# Fitting an antibody to the strands of YbgC

A phenylalanine sits among charged neighbours on a strand of YbgC, an acyl-CoA thioester hydrolase from Planctomycetia and the target of this antibody Fv. All structures and outcomes here are computed, and none has been checked by experiment.

Target: MSQQHTLTIRVNYHETDGQGRVHHANYLNYFERGRVELLRSLGSSYKQFEADGRMLVVAEMNVKYHQMAEFDDELTLTTTVLEAHGARIRHRYEIFRDDELLVFAESVIACVRSDGRATRLPAELQQGRRRS

Starting antibody: VH: EVQLQESGPSLVKPSQTLSLTCSVTGDGADRVTVSWIRKFPGNKLEYMGYISYTDRLFYHPSLKSRISITRDTSKNQHYLQLSSVTTEDTATYYCANGRLEYWGEGTLVTVSA VL: DIVLTQSPATLSVTPGDSVSLSCRASQSVDILLHWYQQKSHESPRLLIKYIKSLESGIPSRFSGSGSGTDFTLSINSVETEDFGMYFCQQSLNKLHTFGGGTKLEIK

Predicted structure:
């Protein structure tokens, strides 16, 4: 099954610059909301991870900005798990306005203990190739 | 997941207006941008334009003087009109969502005297 | 208009062969290059988006590669169900364009 979540985002004033355009850094906050809700939709949560002694932290982020969003735009953010095995999750982010792609991104998220060392993802979140 | 289905006449006379309907059903059907694409004899695909679920429009520049894309939100139906058709408008017409992920079955329209 | 040129126009193969289909864009389309399959009497089916990302339910024998203006769809070990037309498509701007297609047929 594809592990994917779609979030509707209304752009707020505080997310924009003086010309009414979303500051490029604020898309990272949208992506975080996407990851949080995606994990929740899979039956877990960031809060539960931390209660279990694990943290999910951003190791890499790559963003391509094709068009700018503006105040009061209604956006659709689709967050997709591309890979999830070992101590790492790779995500894709697609931000659309009216089915036009505005921003595309990919990230690598690391699962770590409180001391910062890598730890395995829970088995129920593993999404990798298995040989039969 | 949404489903799209084209309907309309299969035969249109030259100089008349080609009129097609795209019916959209399924989860999220009220929030679908609908695109129109046609496939000519010889397998050439041409993107014709769209109407978004916020009523934004785009028309292929070569069709702009003859094309109208509209919708009826109460019926989740989208309409293509192409005026002053010639035999060169003979094609299979498809509707699809804005990201071109879900396509209708297509409907062949023949323009012939 | 962004022109997409596909080659070859026709590719005749035996099931089990591995093949590559070419798509060249008249200008850079960044990552916004997608591949479709269309079998006889069917609608186009999205196989790959963003050059290399397989859509759900597409067999892993399909793969995409390339960058900028030169793109390749590869099918490792063609199966009988794979015969049909293949189109590349760009979504860099609102005027989407398609390649002329490659027909994959049985030898």
């Amino acid at each position: 099954m594809s592990q994917q979540h779609t979030l509707t985002i209304r752009v707020n004033y505080h997310e924009t610059d003086g010309q009414g355009r979303v500051h490029h850094a604020n898309y990272l906050n949208y992506f975080e909301r996407g990851r949080v809700e995606l994990l929740r939709s899979l039956g877990s949560s960031y809060k539960q991870f931390e209660a279990d002694g694990r943290m999910l932290v951003v190791a890499e982020m790559n963003v391509k900005y094709h068009q700018m969003a503006e105040f009061d735009d209604e956006l659709t953010l689709t967050t997709t798990v591309l890979e999830a095995h070992g101590a790492r999750i790779r995500h894709r982010y697609e931000i659309f306005r009216d089915d036009e792609l505005l921003v595309f991104a990919e990230s690598v998220i690391a699962c770590v203990r409180s001391d910062g060392r890598a730890t395995r993802l829970p088995a129920e979140l593993q999404q990798g190739r298995r040989r039969s | 997941e949404v489903q799209l289905q084209e309907s309309g006449p299969s035969l249109v006379k030259p100089s008349q207006t080609l009129s097609l309907t795209c019916s959209v059903t399924g989860d999220g059907a009220d929030r679908v941008t609908v695109s129109w694409i046609r496939k000519f004899p010889g397998n050439k695909l041409e993107y014709m334009g769209y109407i978004s679920y916020t009523d934004r429009l785009f028309y292929h520049p070569s069709l702009k003087s003859r094309i109208s894309i509209t919708r009826d939100t109460s019926k989740n139906q989208h309409y293509l009109q192409l005026s002053s058709v010639t035999t060169e408008d003979t094609a299979t017409y498809y509707c699809a969502n804005g990201r071109l992920e879900y396509w209708g079955e297509g409907t062949l329209v023949t323009v012939s005297a | 208009d962004i022109v997409l040129t596909q080659s070859p126009a026709t590719l005749s193969v035996t099931p089990g062969d591995s093949v590559s289909l070419s798509c060249r864009a008249s200008q850079s389309v960044d990552i916004l290059l997608h591949w479709y399959q269309q079998k006889s009497h069917e609608s186009p089916r999205l196989l790959i988006k963003y050059i290399k990302s397989l859509e759900s339910g597409i067999p892993s024998r399909f793969s995409g590669s390339g960058s900028g203006t030169d793109f390749t769809l590869s099918i490792n070990s063609v199966e009988t169900e794979d015969f049909g037309m293949y189109f590349c498509q760009q979504s860099l701007n609102k005027l989407h364009t398609f390649g002329g297609g490659t027909k994959l047929e049985i030898k």

That phenylalanine is Phe104. Numbering runs sequentially along each chain, without an antibody scheme. Antibody residues are marked heavy-chain or light-chain, and unmarked residues belong to the target. Each round mutates the baseline, the best design so far.

## Round 1: light-chain Ile31Phe/Leu92Arg

What do an aromatic ring in CDR-L1 and an arginine in CDR-L3 do? They bring a predicted gain and become the baseline.

Light-chain Ile31 touches only Phe104, whereas phenylalanine also reaches Lys64, His66 and Leu101, plausibly covering more nonpolar surface. Light-chain Arg92 packs against His66, where leucine had no stable contact. The pose also shifts, costing heavy-chain Arg31 its salt bridge to Glu74, so credit cannot be divided.

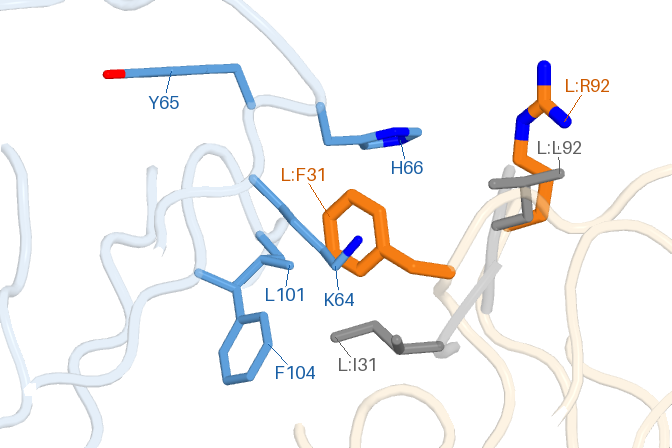
Light-chain Ile31Phe/Leu92Arg, with old side chains gray, new ones orange, and target Lys64, Tyr65, His66, Leu101 and Phe104 blue. Dashes in these pictures mark polar contacts in a single prediction; the text follows the consensus of the predictions, so the two can differ.

## Round 2: heavy-chain Arg56Lys/light-chain Ser56Ala

Do conservative swaps in CDR-H2 and CDR-L2 matter? The result is a predicted gain, and both are kept.

Heavy-chain Lys56 preserves arginine's salt bridge to Asp98, and light-chain Ala56 rests against Ser2 as serine did. These contacts do not explain the improvement.

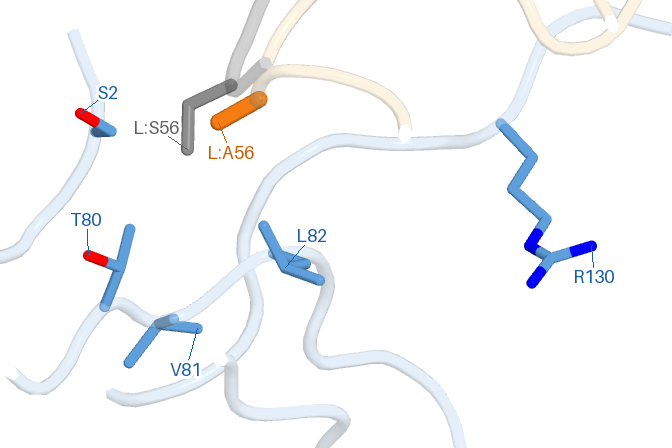
Light-chain Ser56Ala near target Ser2, Val81 and Leu82.

## Round 3: heavy-chain Tyr53Ile/Phe58Ile

What if isoleucines replace two CDR-H2 rings? A predicted gain follows, making this the baseline.

Heavy-chain Tyr53 only grazes Thr76, Asp98 and Asp99, and neither isoleucine makes lasting contact. The benefit may be indirect: heavy-chain Tyr50 now packs against and hydrogen-bonds to Asp99, while heavy-chain Arg99 moves its hydrogen bond from Thr78 to Thr76.

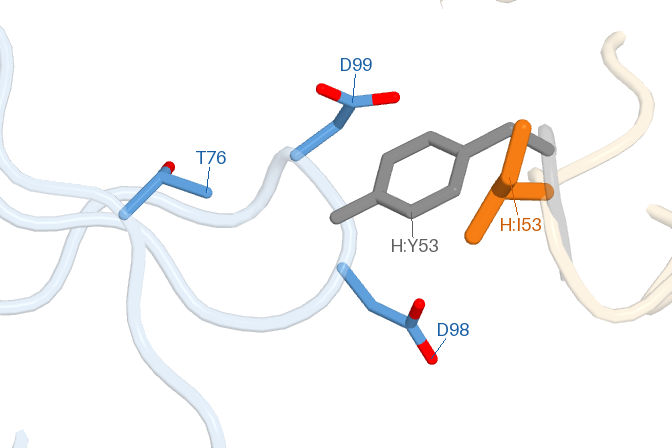
Heavy-chain Tyr53Ile near target Thr76, Asp98 and Asp99.

## Round 4: heavy-chain Thr33Ile/light-chain Leu54Glu

How does the design take a greasier CDR-H1 and a more acidic CDR-L2? It shows a predicted loss, and the baseline stands.

Heavy-chain Ile33 touches Asp99 but lacks the hydroxyl that hydrogen-bonded to it. Light-chain Glu54 gains a salt bridge to Arg130, while the backbone hydrogen bond from that position to Arg92 disappears. The new ion pair apparently cannot repay these losses.

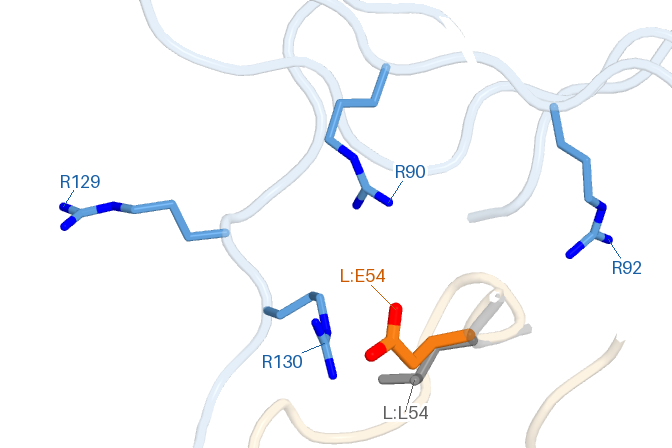
Light-chain Leu54Glu near target Arg92 and Arg130.

## Round 5: heavy-chain Arg99Phe/light-chain Phe31Pro

What happens with phenylalanine in CDR-H3 and proline in CDR-L1? The predicted loss is large, and both are dropped.

The complex has no reliable modelled arrangement, so new contacts cannot be read. In the baseline, heavy-chain Arg99 pairs with Asp99, hydrogen-bonds to Thr76 and lies against Phe96, while light-chain Phe31 spans Lys64, Tyr65, His66, Leu101 and Phe104. Losing either the charge or the ring could be responsible.

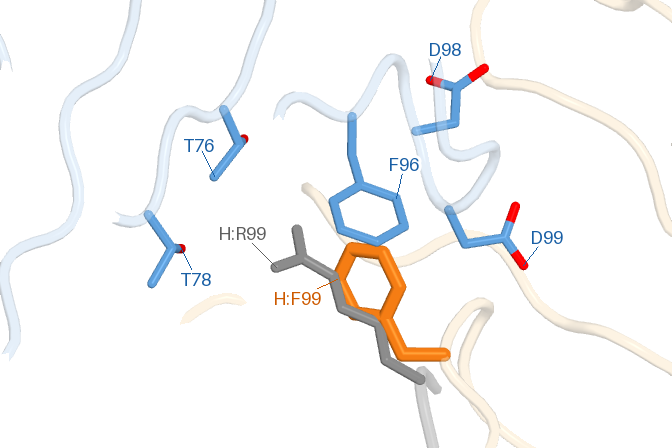
Heavy-chain Arg99Phe with target Thr76, Phe96 and Asp99.

## Round 6: heavy-chain Thr33Tyr/light-chain Phe31Tyr

How do tyrosines fare in CDR-H1 and CDR-L1? Together they give a predicted loss and are discarded.

Light-chain Tyr31 keeps most of the ring's packing and adds hydrogen bonds to the backbone of Lys64 and His66. Heavy-chain Tyr33, however, loses threonine's bond to Asp99, and heavy-chain Arg99 loses its salt bridge there. That disruption seems the likelier cause, though neither tyrosine is tested alone.

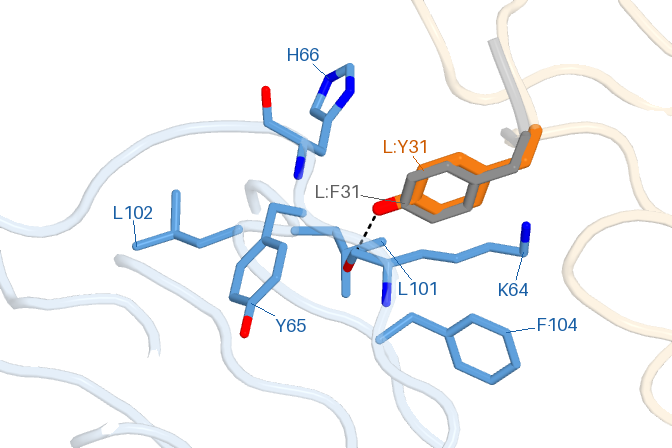
Light-chain Phe31Tyr with target Lys64, His66, Leu101 and Phe104.

## Round 7: heavy-chain Tyr50His/light-chain Phe31Arg

Can histidine and arginine stand in for rings in CDR-H2 and CDR-L1? A large predicted loss leaves the baseline in place.

The shorter heavy-chain His50 gives up tyrosine's hold on Asp99. Light-chain Arg31 still touches Lys64 and His66 but leaves Leu101 and Phe104, and a charged group probably suits that hydrophobic pair poorly.

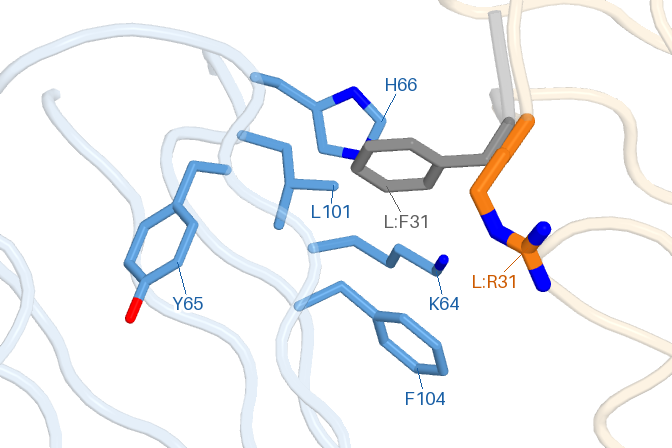
Light-chain Phe31Arg with target Lys64, His66, Leu101 and Phe104.

## Round 8: heavy-chain Ser52Gly/light-chain Ala56Asn

What comes of glycine in CDR-H2 and an amide in CDR-L2? The prediction is essentially unchanged, and neither is adopted.

Heavy-chain position 52 has no stable contact either way. Light-chain Asn56 hydrogen-bonds to the backbone of Val81, which alanine only brushed. An exposed hydrogen bond may merely replace one with water.

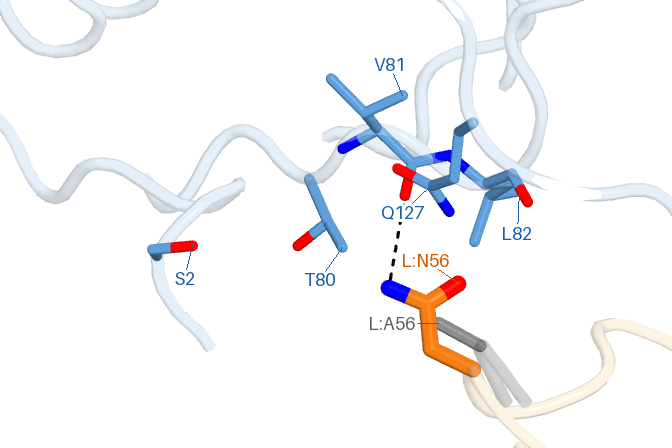
Light-chain Ala56Asn near target Ser2, Val81 and Leu82.

## Round 9: heavy-chain Gly28Ser/light-chain Phe31Ile

What if CDR-H1 gains a serine and CDR-L1 regains its isoleucine? This is a predicted loss, so the baseline holds.

Heavy-chain position 28 stays clear of the target. Light-chain Ile31 reaches Lys64 and Phe104 but misses Tyr65, His66 and Leu101, and the CDR-L2 backbone loses its hydrogen bonds to Arg92. The smaller side chain is the likelier cause.

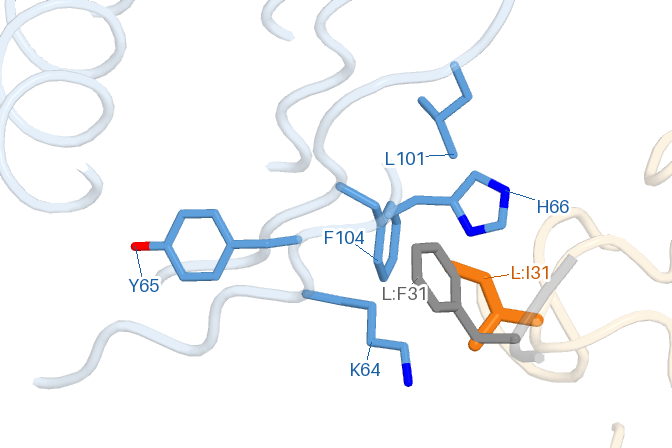
Light-chain Phe31Ile with target Lys64, Tyr65, His66, Leu101 and Phe104.

## Round 10: light-chain Tyr50Phe/Ser53Gly

What does removing two CDR-L2 hydroxyls do? It produces a large predicted loss and is not carried forward.

Light-chain Phe50 retains tyrosine's packing on Glu94, Leu101 and Phe104 but cannot hydrogen-bond to Glu94. Light-chain Gly53 only skims Arg92 and Glu106, both hydrogen-bonded by serine, and leaves Phe104. These charged residues seem to need polar partners, though the mutations' separate costs are unknown.

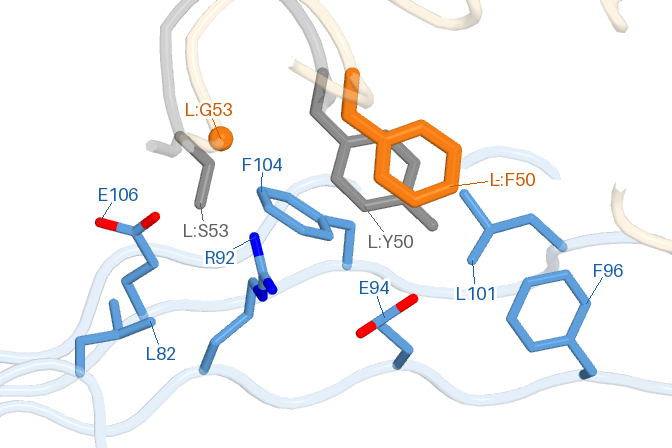
Light-chain Tyr50Phe/Ser53Gly with target Arg92, Glu94, Phe104 and Glu106.

## Round 11: light-chain Phe31Val/Glu55Leu

How do aliphatic side chains serve in CDR-L1 and CDR-L2? The pair is set aside after a large predicted loss.

Light-chain Val31 touches only Phe104, and light-chain Leu55 forfeits glutamate's salt bridge to Arg92. Light-chain Asp30 gains a salt bridge to Lys64, apparently too little compensation.

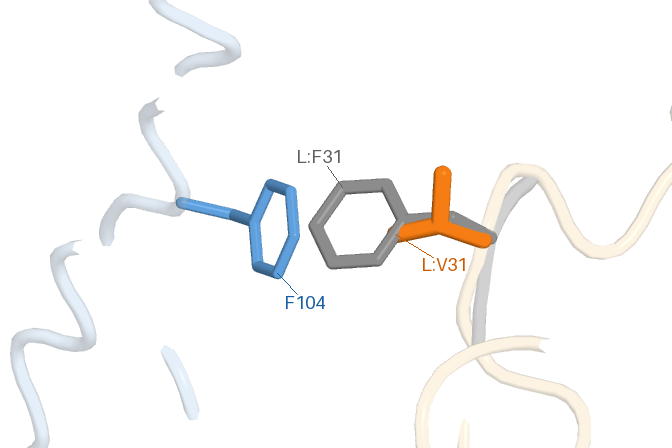
Light-chain Phe31Val beside target Phe104, with the old binder superimposed on the new pose.

## Round 12: heavy-chain Thr54Ala/light-chain Leu54Asn

What follows from alanine in CDR-H2 and asparagine in CDR-L2? The predicted outcome is about level, and the baseline stays.

Heavy-chain position 54 has no lasting contact before or after. Light-chain Asn54 keeps leucine's backbone hydrogen bond to Arg92. That bond uses no side-chain atoms, which may explain the tolerance, although it was lost in the glutamate design of round 4.

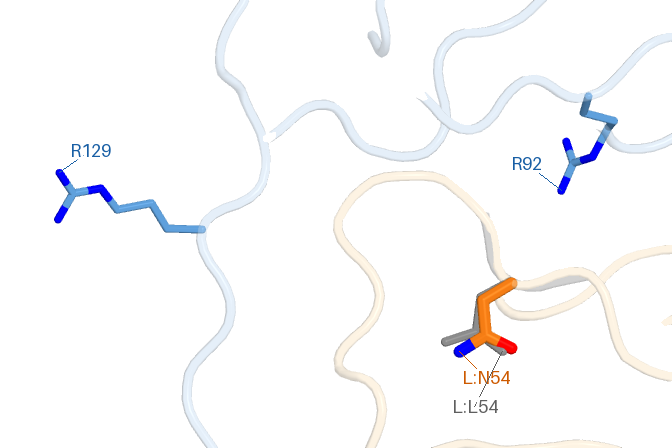
Light-chain Leu54Asn near target Arg92 and Arg129.

## Round 13: heavy-chain Glu101Leu/light-chain Ser53Asp

What if CDR-H3 loses an acid and CDR-L2 gains one? The exchange brings a large predicted loss and is rejected.

Heavy-chain Leu101 removes a like-charge encounter with Glu94 but makes no contact itself. Light-chain Asp53 forms salt bridges with Arg92 and Arg130, yet lies close to the equally negative Glu106 and loses serine's hydrogen bonds. A neutral hydroxyl probably fits better between opposite charges.

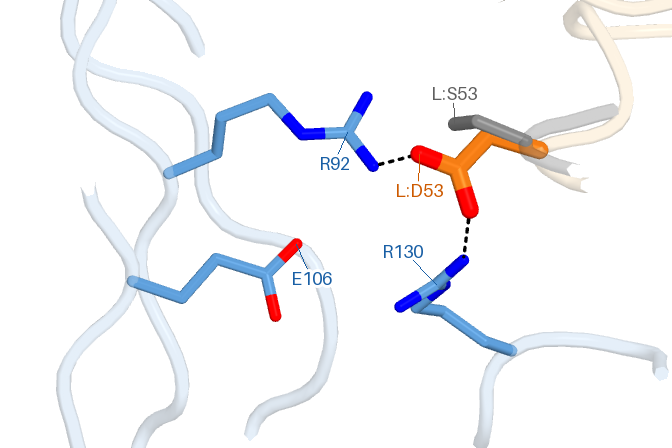
Light-chain Ser53Asp with target Arg92, Glu106 and Arg130, the old binder superimposed on the new pose.

## Round 14: heavy-chain Tyr50Lys/light-chain Lys49His

How do lysine in CDR-H2 and histidine in the light-chain framework perform? Their predicted loss is large, and neither is kept.

Heavy-chain Lys50 hardly reaches Asp99 despite its complementary charge, and heavy-chain Arg99 switches its salt bridge from Asp99 to Glu94. Light-chain His49, shorter and mostly neutral, loses lysine's salt bridge to Glu94 and its packing against Arg92. Both changes plausibly contribute.

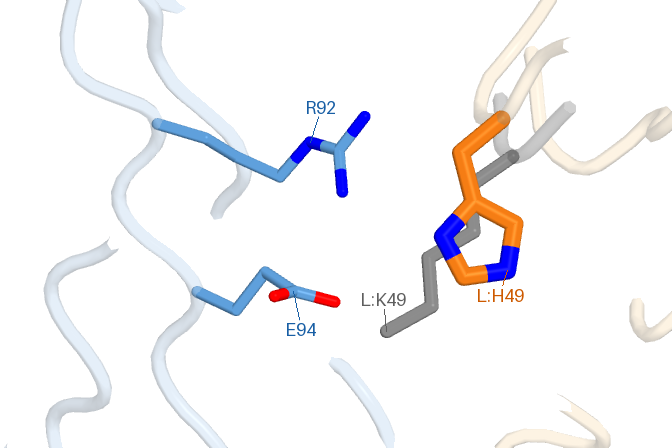
Light-chain Lys49His with target Arg92 and Glu94.

## Round 15: light-chain Leu32Lys/Ser53Asn

What do lysine in CDR-L1 and asparagine in CDR-L2 offer? With a large predicted loss, they leave the baseline unchanged.

Light-chain Lys32 trades packing against His66 and Leu101 for a salt bridge to Glu100. Light-chain Asn53 still touches Phe104 but loses the hydrogen bonds to Arg92 and Glu106. The pose shifts too, suggesting that the original side chains help seat the antibody.

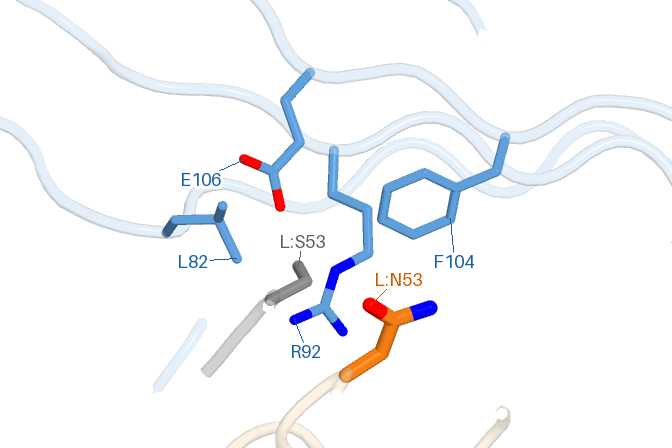
Light-chain Ser53Asn with target Arg92, Phe104 and Glu106.

## What YbgC wants from a binder

The best design comes from round 3 and combines heavy-chain Tyr53Ile/Arg56Lys/Phe58Ile with light-chain Ile31Phe/Ser56Ala/Leu92Arg. It shows a large predicted gain over the start, with a confidently modelled interface.

Best design: VH: EVQLQESGPSLVKPSQTLSLTCSVTGDGADRVTVSWIRKFPGNKLEYMGYISITDKLIYHPSLKSRISITRDTSKNQHYLQLSSVTTEDTATYYCANGRLEYWGEGTLVTVSA VL: DIVLTQSPATLSVTPGDSVSLSCRASQSVDFLLHWYQQKSHESPRLLIKYIKSLEAGIPSRFSGSGSGTDFTLSINSVETEDFGMYFCQQSRNKLHTFGGGTKLEIK

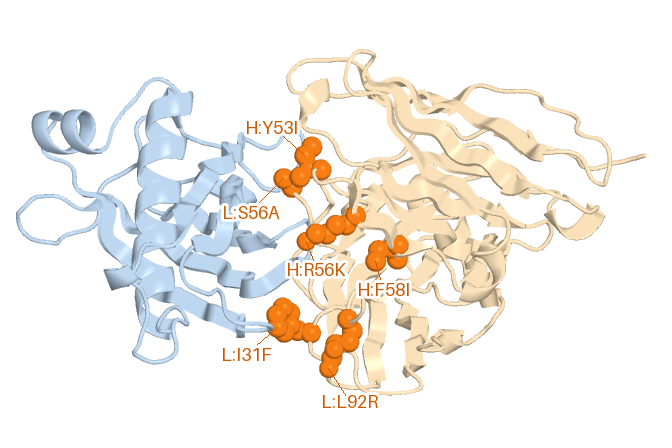
The whole final complex, with the target pale blue, the binder pale orange, and side chains that differ from the start as orange spheres.

Because mutations come in pairs, individual preferences are inferences. Over His66, Leu101 and Phe104, the predictions favor a broad aromatic ring at light-chain 31, with leucine at light-chain 32. Tyrosine at light-chain 31 remains unresolved.

Along Arg92, Glu94 and Glu106, they favor light-chain Lys49 and Glu55 for salt bridges, and light-chain Tyr50 and Ser53 for hydroxyls. Around Asp98 and Asp99, they favor the hydroxyls of heavy-chain Thr33 and Tyr50 and the positive charges of heavy-chain Lys56 and Arg99. Heavy-chain 52 and 54 and light-chain 56 look more tolerant.

The predictions argue against shrinking or charging the ring at light-chain 31, replacing light-chain Ser53, loosening the hold on Asp99, and trading established packing or hydrogen bonds for a new salt bridge.